A patch of protein surface that mixes greasy and aromatic side chains with polar loops sets a binder two chemical tasks: covering the nonpolar parts closely, and leaving the polar groups with water or a partner. Here that patch belongs to a Rap1a/Tai family immunity protein from Polynucleobacter, and the binder is a helical miniprotein of 82 residues. All structures and binding effects described here come from computer prediction, not from laboratory measurement.

Target sequence: MNALYFLQSLRRAAFLFVASGAITTSALAQTPLPNSDASTAAFVALCQNRADVEAQNFCFGFGEGVYQAHVMQRGPNAKSTICVPKGMSRDTVLSEFLVWTQARPQYNGDYAAKTIIRFLSSRYPCAKTK

Starting binder: MSKYEELEKQIKEEFEKYLGSKEKADEEWEKIEKFIKEMRKTKSAEEAFAELAKEAFKFKNGLAGNLIVAFAIILKKIEEEQ

Predicted structure:
Amino acid sequence: MNALYFLQSLRRAAFLFVASGAITTSALAQTPLPNSDASTAAFVALCQNRADVEAQNFCFGFGEGVYQAHVMQRGPNAKSTICVPKGMSRDTVLSEFLVWTQARPQYNGDYAAKTIIRFLSSRYPCAKTK
Amino acid sequence: MSKYEELEKQIKEEFEKYLGSKEKADEEWEKIEKFIKEMRKTKSAEEAFAELAKEAFKFKNGLAGNLIVAFAIILKKIEEEQ
């Protein structure tokens, strides 16, 4: 019945923050546009912190998860549209993605997952037939 | 599928830190597996991942990244096990 709520218990750990005291809420009210819809702009803003190990782990993990979900979505007869070279580092792929998306602000409002697949397809196309 | 084995181990170690024991980390991993299997009865892999990714994205830190990779690994294992 409530199997979905185990993820909410992890999220709600920070919820009881609103206790007493002289709490300033203006910092929270001044935050950039929230990204509850996991936008490209939000992903880029987080992932540009190249020295932040936790942010980088999120970015690598999110990208890998998006790619795996894309692979799983292909039908059994569908040919691959993304052919990442063997030995390509995750760091290089992320760096290229960040540069690529900054040149394309029209994608800022799209889901990050959609933009990640668009990038991978454009940058690492498979050798298709002629 | 040994290429995911090291990553799964690292993620379970992070769960252990958060939950306080290896037994609780293994139980949490199993609960996530059961939850995803149930979701996949009515949702495509893409739909299930999108729901999970939105929840994980709200953390905006390494825990969220570990969760998203765990979800993707489990979705792939379910497909391969059939």

The starting binder, which the model cannot place on the target with confidence, is the first working design. Every mutation is in the binder, and each trial is compared with the working design of that moment.

Trial 1 makes F57→A in helix 3 and N61→H in the following loop. Predicted affinity for the target falls. Neither version has a dependable pose, so contacts cannot explain the drop, and both mutations are discarded.

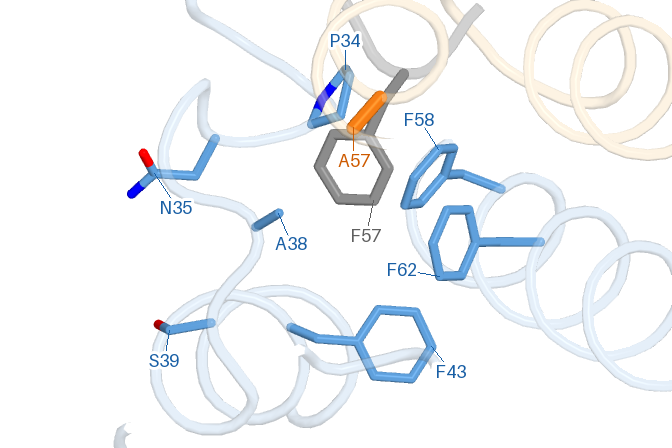
F57→A near target F43, F58 and F62, with the old side chain gray, the new one orange and target residues blue. These views use one predicted model apiece and draw its polar contacts as dashes; the text counts only contacts that most of the models share.

Trial 2 combines A53→T in helix 3 with G65→M in helix 4. The computed verdict on binding: improved. A credible pose emerges, with binder T53 against target F62 and binder M65 lying over target G61 and E64. Both mutations add nonpolar surface, but this trial cannot divide the credit. Both enter the working design.

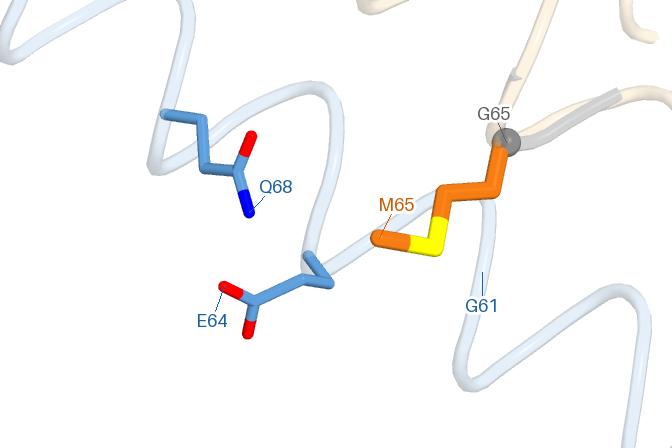
G65→M beside target G61, E64 and Q68, with the old binder laid onto the new pose.

Trial 3 introduces L19→W in helix 1 and T53→F. Against the working design, the pair likely loses on binding, and heavily. Binder L19 had grazed target F6 and T53 had rested on target F62; now no reliable pose remains. Either large ring could be crowding the interface.

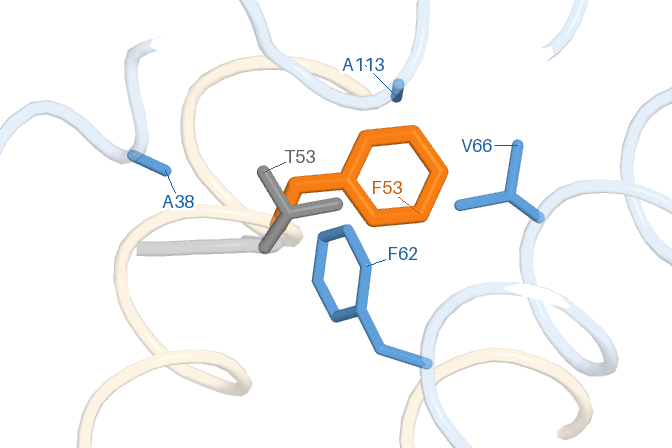
T53→F among target A38, F62, V66 and A113.

Trial 4 makes K60→R in the loop between helices 3 and 4. The interface is predicted to become stronger. The lysine sat against target L46, whereas the arginine brushes target L33, L46, E54 and F58. The charge is unchanged, so the benefit may come from the longer reach and flat guanidinium group, which can suit both acidic and aromatic neighbours. R60 is carried forward.

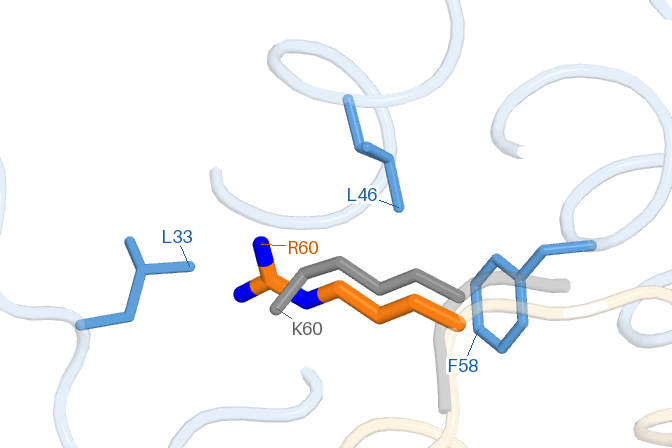
K60→R near target L33, L46 and F58.

Trial 5 brings Y4→V in helix 1 and L63→F in helix 4. The result is a modelled improvement in binding. Binder Y4 had leaned on target M72, a contact the valine gives up, and position 63 makes no lasting contact with either side chain. The contacts do not explain the gain. Both mutations join the working design.

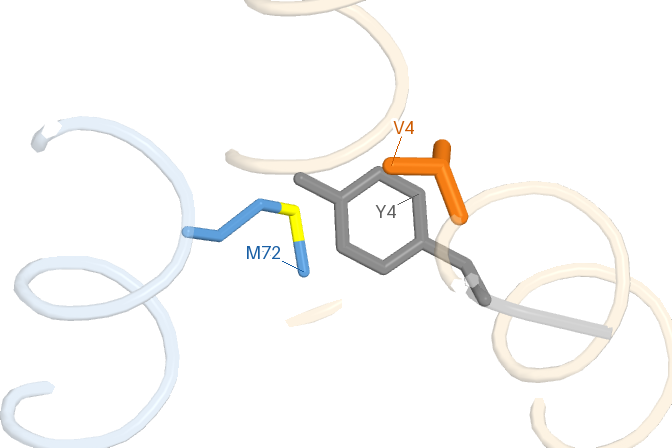
Y4→V next to target M72.

Trial 6 pairs E46→D with F57→Y, both in helix 3. This variant is expected to be a much weaker binder. Binder F57 nestles among target A38, A42, F43, F58 and F62. Tyrosine keeps the aromatic neighbours and hydrogen-bonds to the backbone of target A42, while binder R60 settles onto target L46. Burying a hydroxyl may cost more than that bond repays, although binder D46, newly grazing target Q73, could also be responsible.

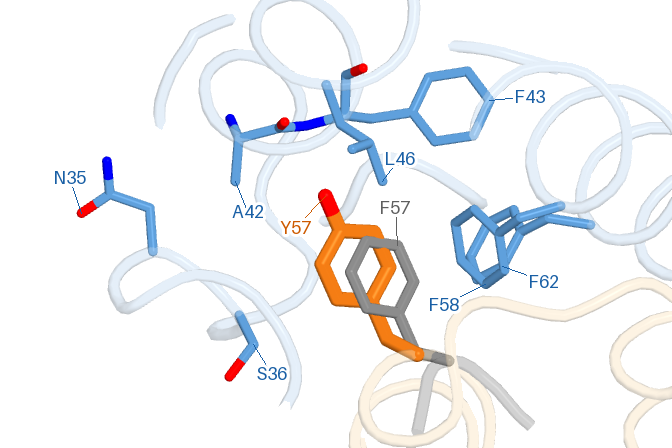
F57→Y among target S36, A42, F43, F58 and F62.

Trial 7 makes Y18→L in helix 1 together with R60→A. Predicted affinity falls sharply, and the model can no longer settle on a pose. Binder Y18 had covered target L10, and alanine cannot span the target surface that R60 reached. Losing the arginine is a plausible cause given trial 4, but its effect is not separated here.

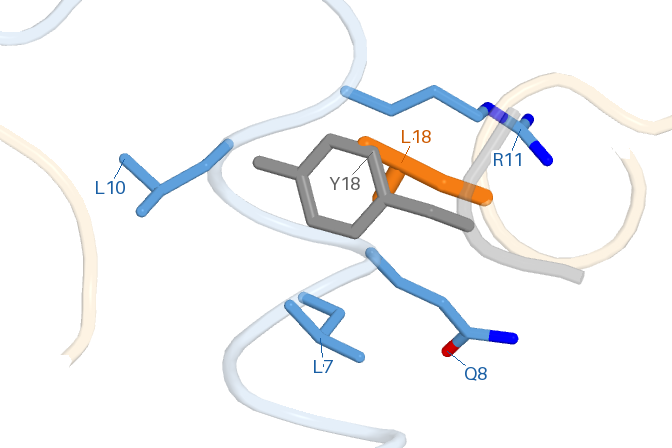
Y18→L near target L7, L10 and R11, with the variant laid onto the earlier pose.

Trial 8 combines T53→L with K76→F in helix 4. The computed verdict on binding: greatly worsened. Binder L53 still meets target F62, and F76 presses on target M72, which lysine only skimmed. Elsewhere, however, binder A50 loses target Y111 and binder I68 loses target V66. Added bulk at either position may lever the helices away from the surface.

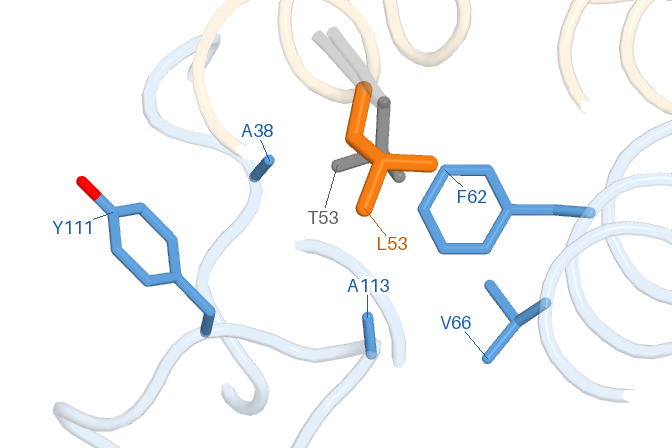
T53→L among target F62, V66, Y111 and A113.

Trial 9 introduces Y18→E and, in helix 4, I73→L. Against the working design, the pair likely loses on binding. Binder L73 meets target M72 as isoleucine did, but E18 gives up the tyrosine's contact with target L10. A carboxylate is a poor substitute for a ring beside leucine, which makes position 18 the likelier, though unproven, cause.

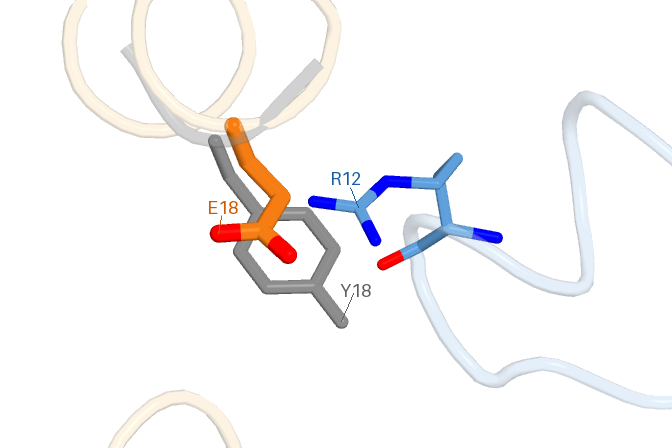
Y18→E near target R12, with the old binder laid onto the new pose.

Trial 10 makes N61→I and, in helix 4, A72→L. The interface is predicted to become far weaker, with no trustworthy pose. Binder N61 had lightly touched target F58, while A72 fitted against target A69 and M72. Leucine may not fit where a methyl group did, or the branched isoleucine may strain the loop.

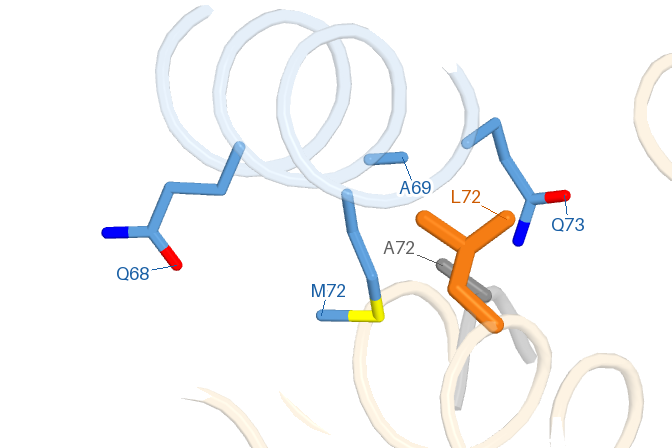
A72→L facing target Q68, A69, M72 and Q73, with the variant laid onto the earlier pose.

Trial 11 tests K76→N alone. The result is a modelled decline in binding. Lysine skims target M72 and G75, whereas the shorter asparagine reaches only M72. Length or positive charge may matter at this edge, and asparagine also supports a helix less well. K76 stays.

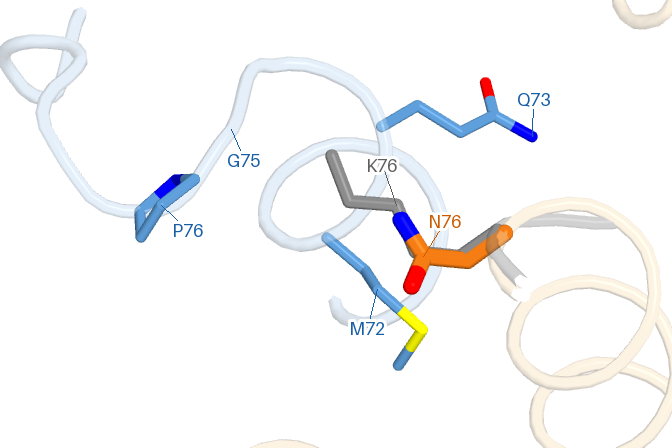
K76→N near target M72, Q73 and G75.

Trial 12 tests the reversal M65→G. This variant is expected to bind about as well as the working design. Methionine's packing on target G61 and E64 gives way to light contact with target G61, F62 and G65, and binder V69 comes to rest on target G65. A closer approach may offset the missing side chain. This hints that T53 drove the gain in trial 2, though the binder has changed since then. M65 is retained.

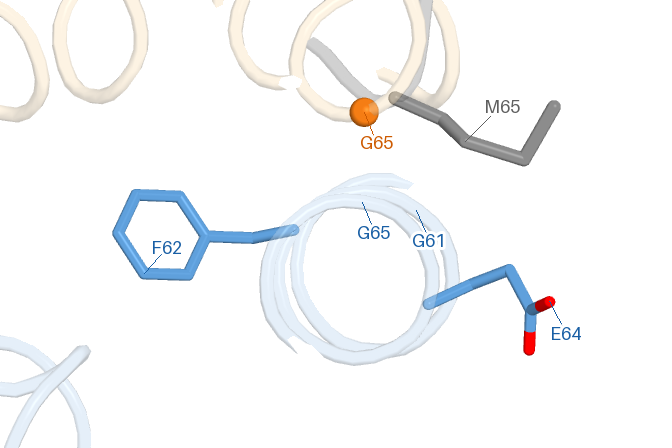
M65→G opposite target G61, F62, E64 and G65.

Trial 13 pairs F57→E with K76→E. Predicted affinity falls steeply, and the pose becomes uncertain. The first mutation replaces the ring that sat among target F43, F58 and F62 with a charge that would be costly to bury. The second reverses the charge beside target M72, so either could contribute.

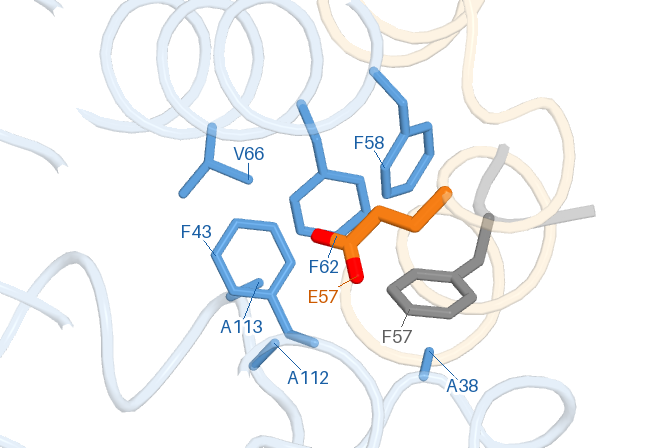
F57→E among target F43, F58, F62 and V66, with the variant laid onto the earlier pose.

Trial 14 makes E28→D in helix 2 and E46→I. The computed verdict on binding: much worsened, with no dependable pose. Neither glutamate had a persistent target contact, so the contacts offer no explanation. An effect on the binder's own helices is possible.

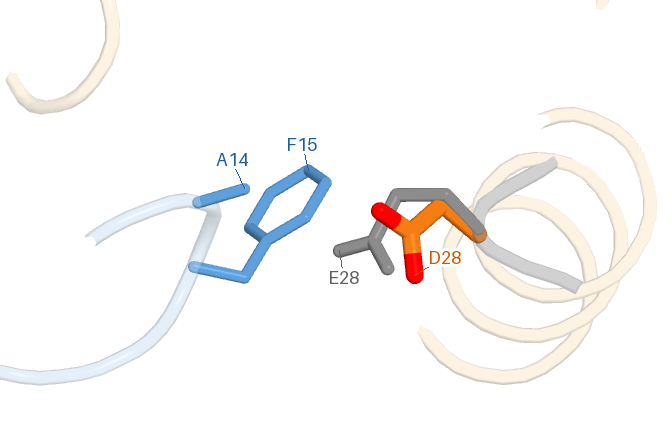
E28→D near target A14 and F15, with the variant laid onto the earlier pose.

Trial 15 combines R60→K with I73→M. Against the working design, the pair likely loses by a wide margin. Binder K60 still brushes target N35, L46, E54 and F58 but no longer reaches L33, while M73 keeps the contact with target M72. This agrees with the preference for arginine in trial 4, although the methionine may add to the loss.

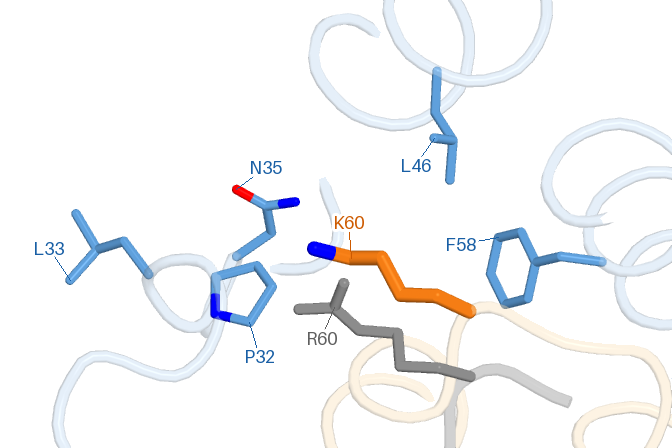
R60→K near target L33, N35, L46 and F58.

Trial 16 introduces M65→L and A72→L. The interface is predicted to become far weaker, and the model finds no convincing pose. Binder M65 had lain over target G61 and E64, and A72 against target A69 and M72. Both variants carrying L72 lose their pose, which suggests limited room there, though it is never tested alone.

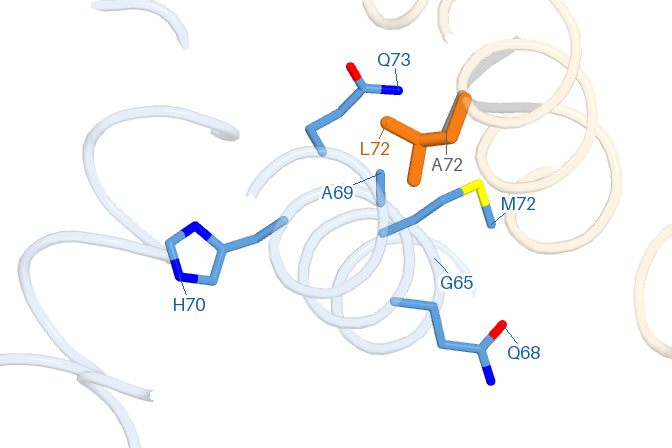
A72→L facing target G65, A69, M72 and Q73, with the variant laid onto the earlier pose.

Trial 17 makes L7→M and E14→K, both in helix 1. The result is a modelled improvement in binding. Binder M7 meets target M72 as leucine did, position 14 stays free of lasting contact, and binder Y18 leaves target L10. Methionine's flexibility or the altered surface charge might help, but the contacts do not settle it. Both mutations are carried forward.

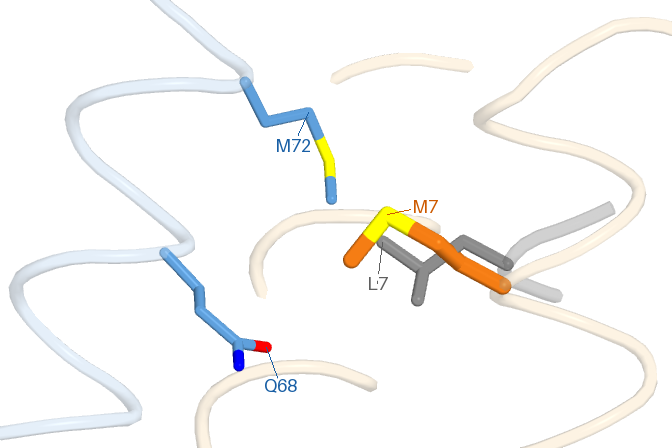
L7→M beside target Q68 and M72.

Trial 18 pairs E51→Y in helix 3 with K76→N. This variant is expected to be a far weaker binder, and it has no reliable pose. Binder E51 had grazed target Y111, and K76 by now rested on target M72. Asparagine was already unfavorable in trial 11, and the bulky tyrosine may deepen the loss.

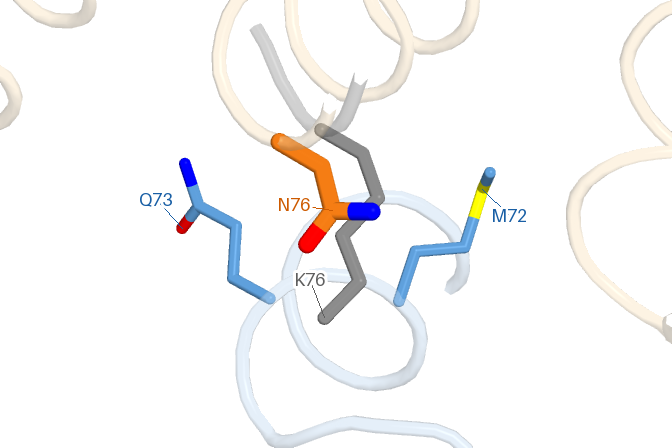
K76→N near target M72 and Q73.

The best design overall is the one from trial 17, carrying Y4→V, L7→M, E14→K, A53→T, K60→R, L63→F and G65→M. It has a confidently modelled interface and is predicted to bind far better than the starting binder.

Final binder: MSKVEEMEKQIKEKFEKYLGSKEKADEEWEKIEKFIKEMRKTKSAEEAFAELTKEAFKFRNGFAMNLIVAFAIILKKIEEEQ

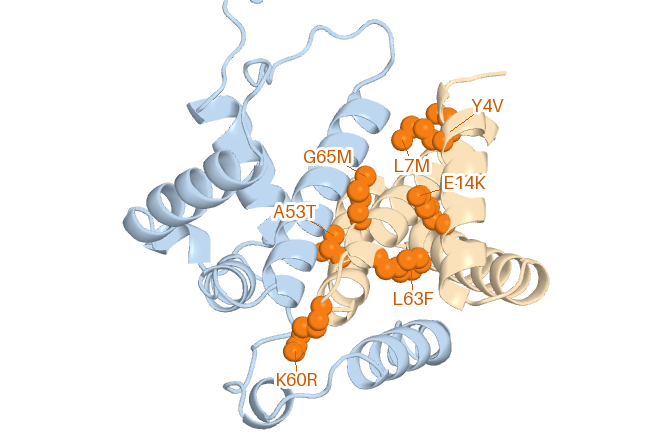
The final complex, with the target pale blue, the binder pale orange and side chains that differ from the start as orange spheres.

For this target, the predictions favor a closely fitted, largely nonpolar interface. At its centre, binder F57 sits among target F43, F58 and F62, with a compact T53 beside it. Binder helix 4 lays I68 across target F62, G65 and V66 and a small A72 against target A69, while binder M7, I73 and K76 gather around target M72. On another flank, binder L19, I32, F35 and F59 cover the nonpolar stretch from target A3 to L10, and binder Y18 and E28 hydrogen-bond to the target's A14 backbone and S9, respectively.

The clearest computed preferences, from single mutations, are arginine over lysine at binder position 60 and lysine over asparagine at 76, while 65 accepts methionine or glycine. Paired mutations suggest, less firmly, keeping phenylalanine at 57 and tyrosine at 18, and avoiding extra bulk at 53 and 72 or polar groups at 57. A new hydrogen bond or a greasier contact does not by itself raise predicted affinity, so each is best judged by how the rest of the interface fits around it.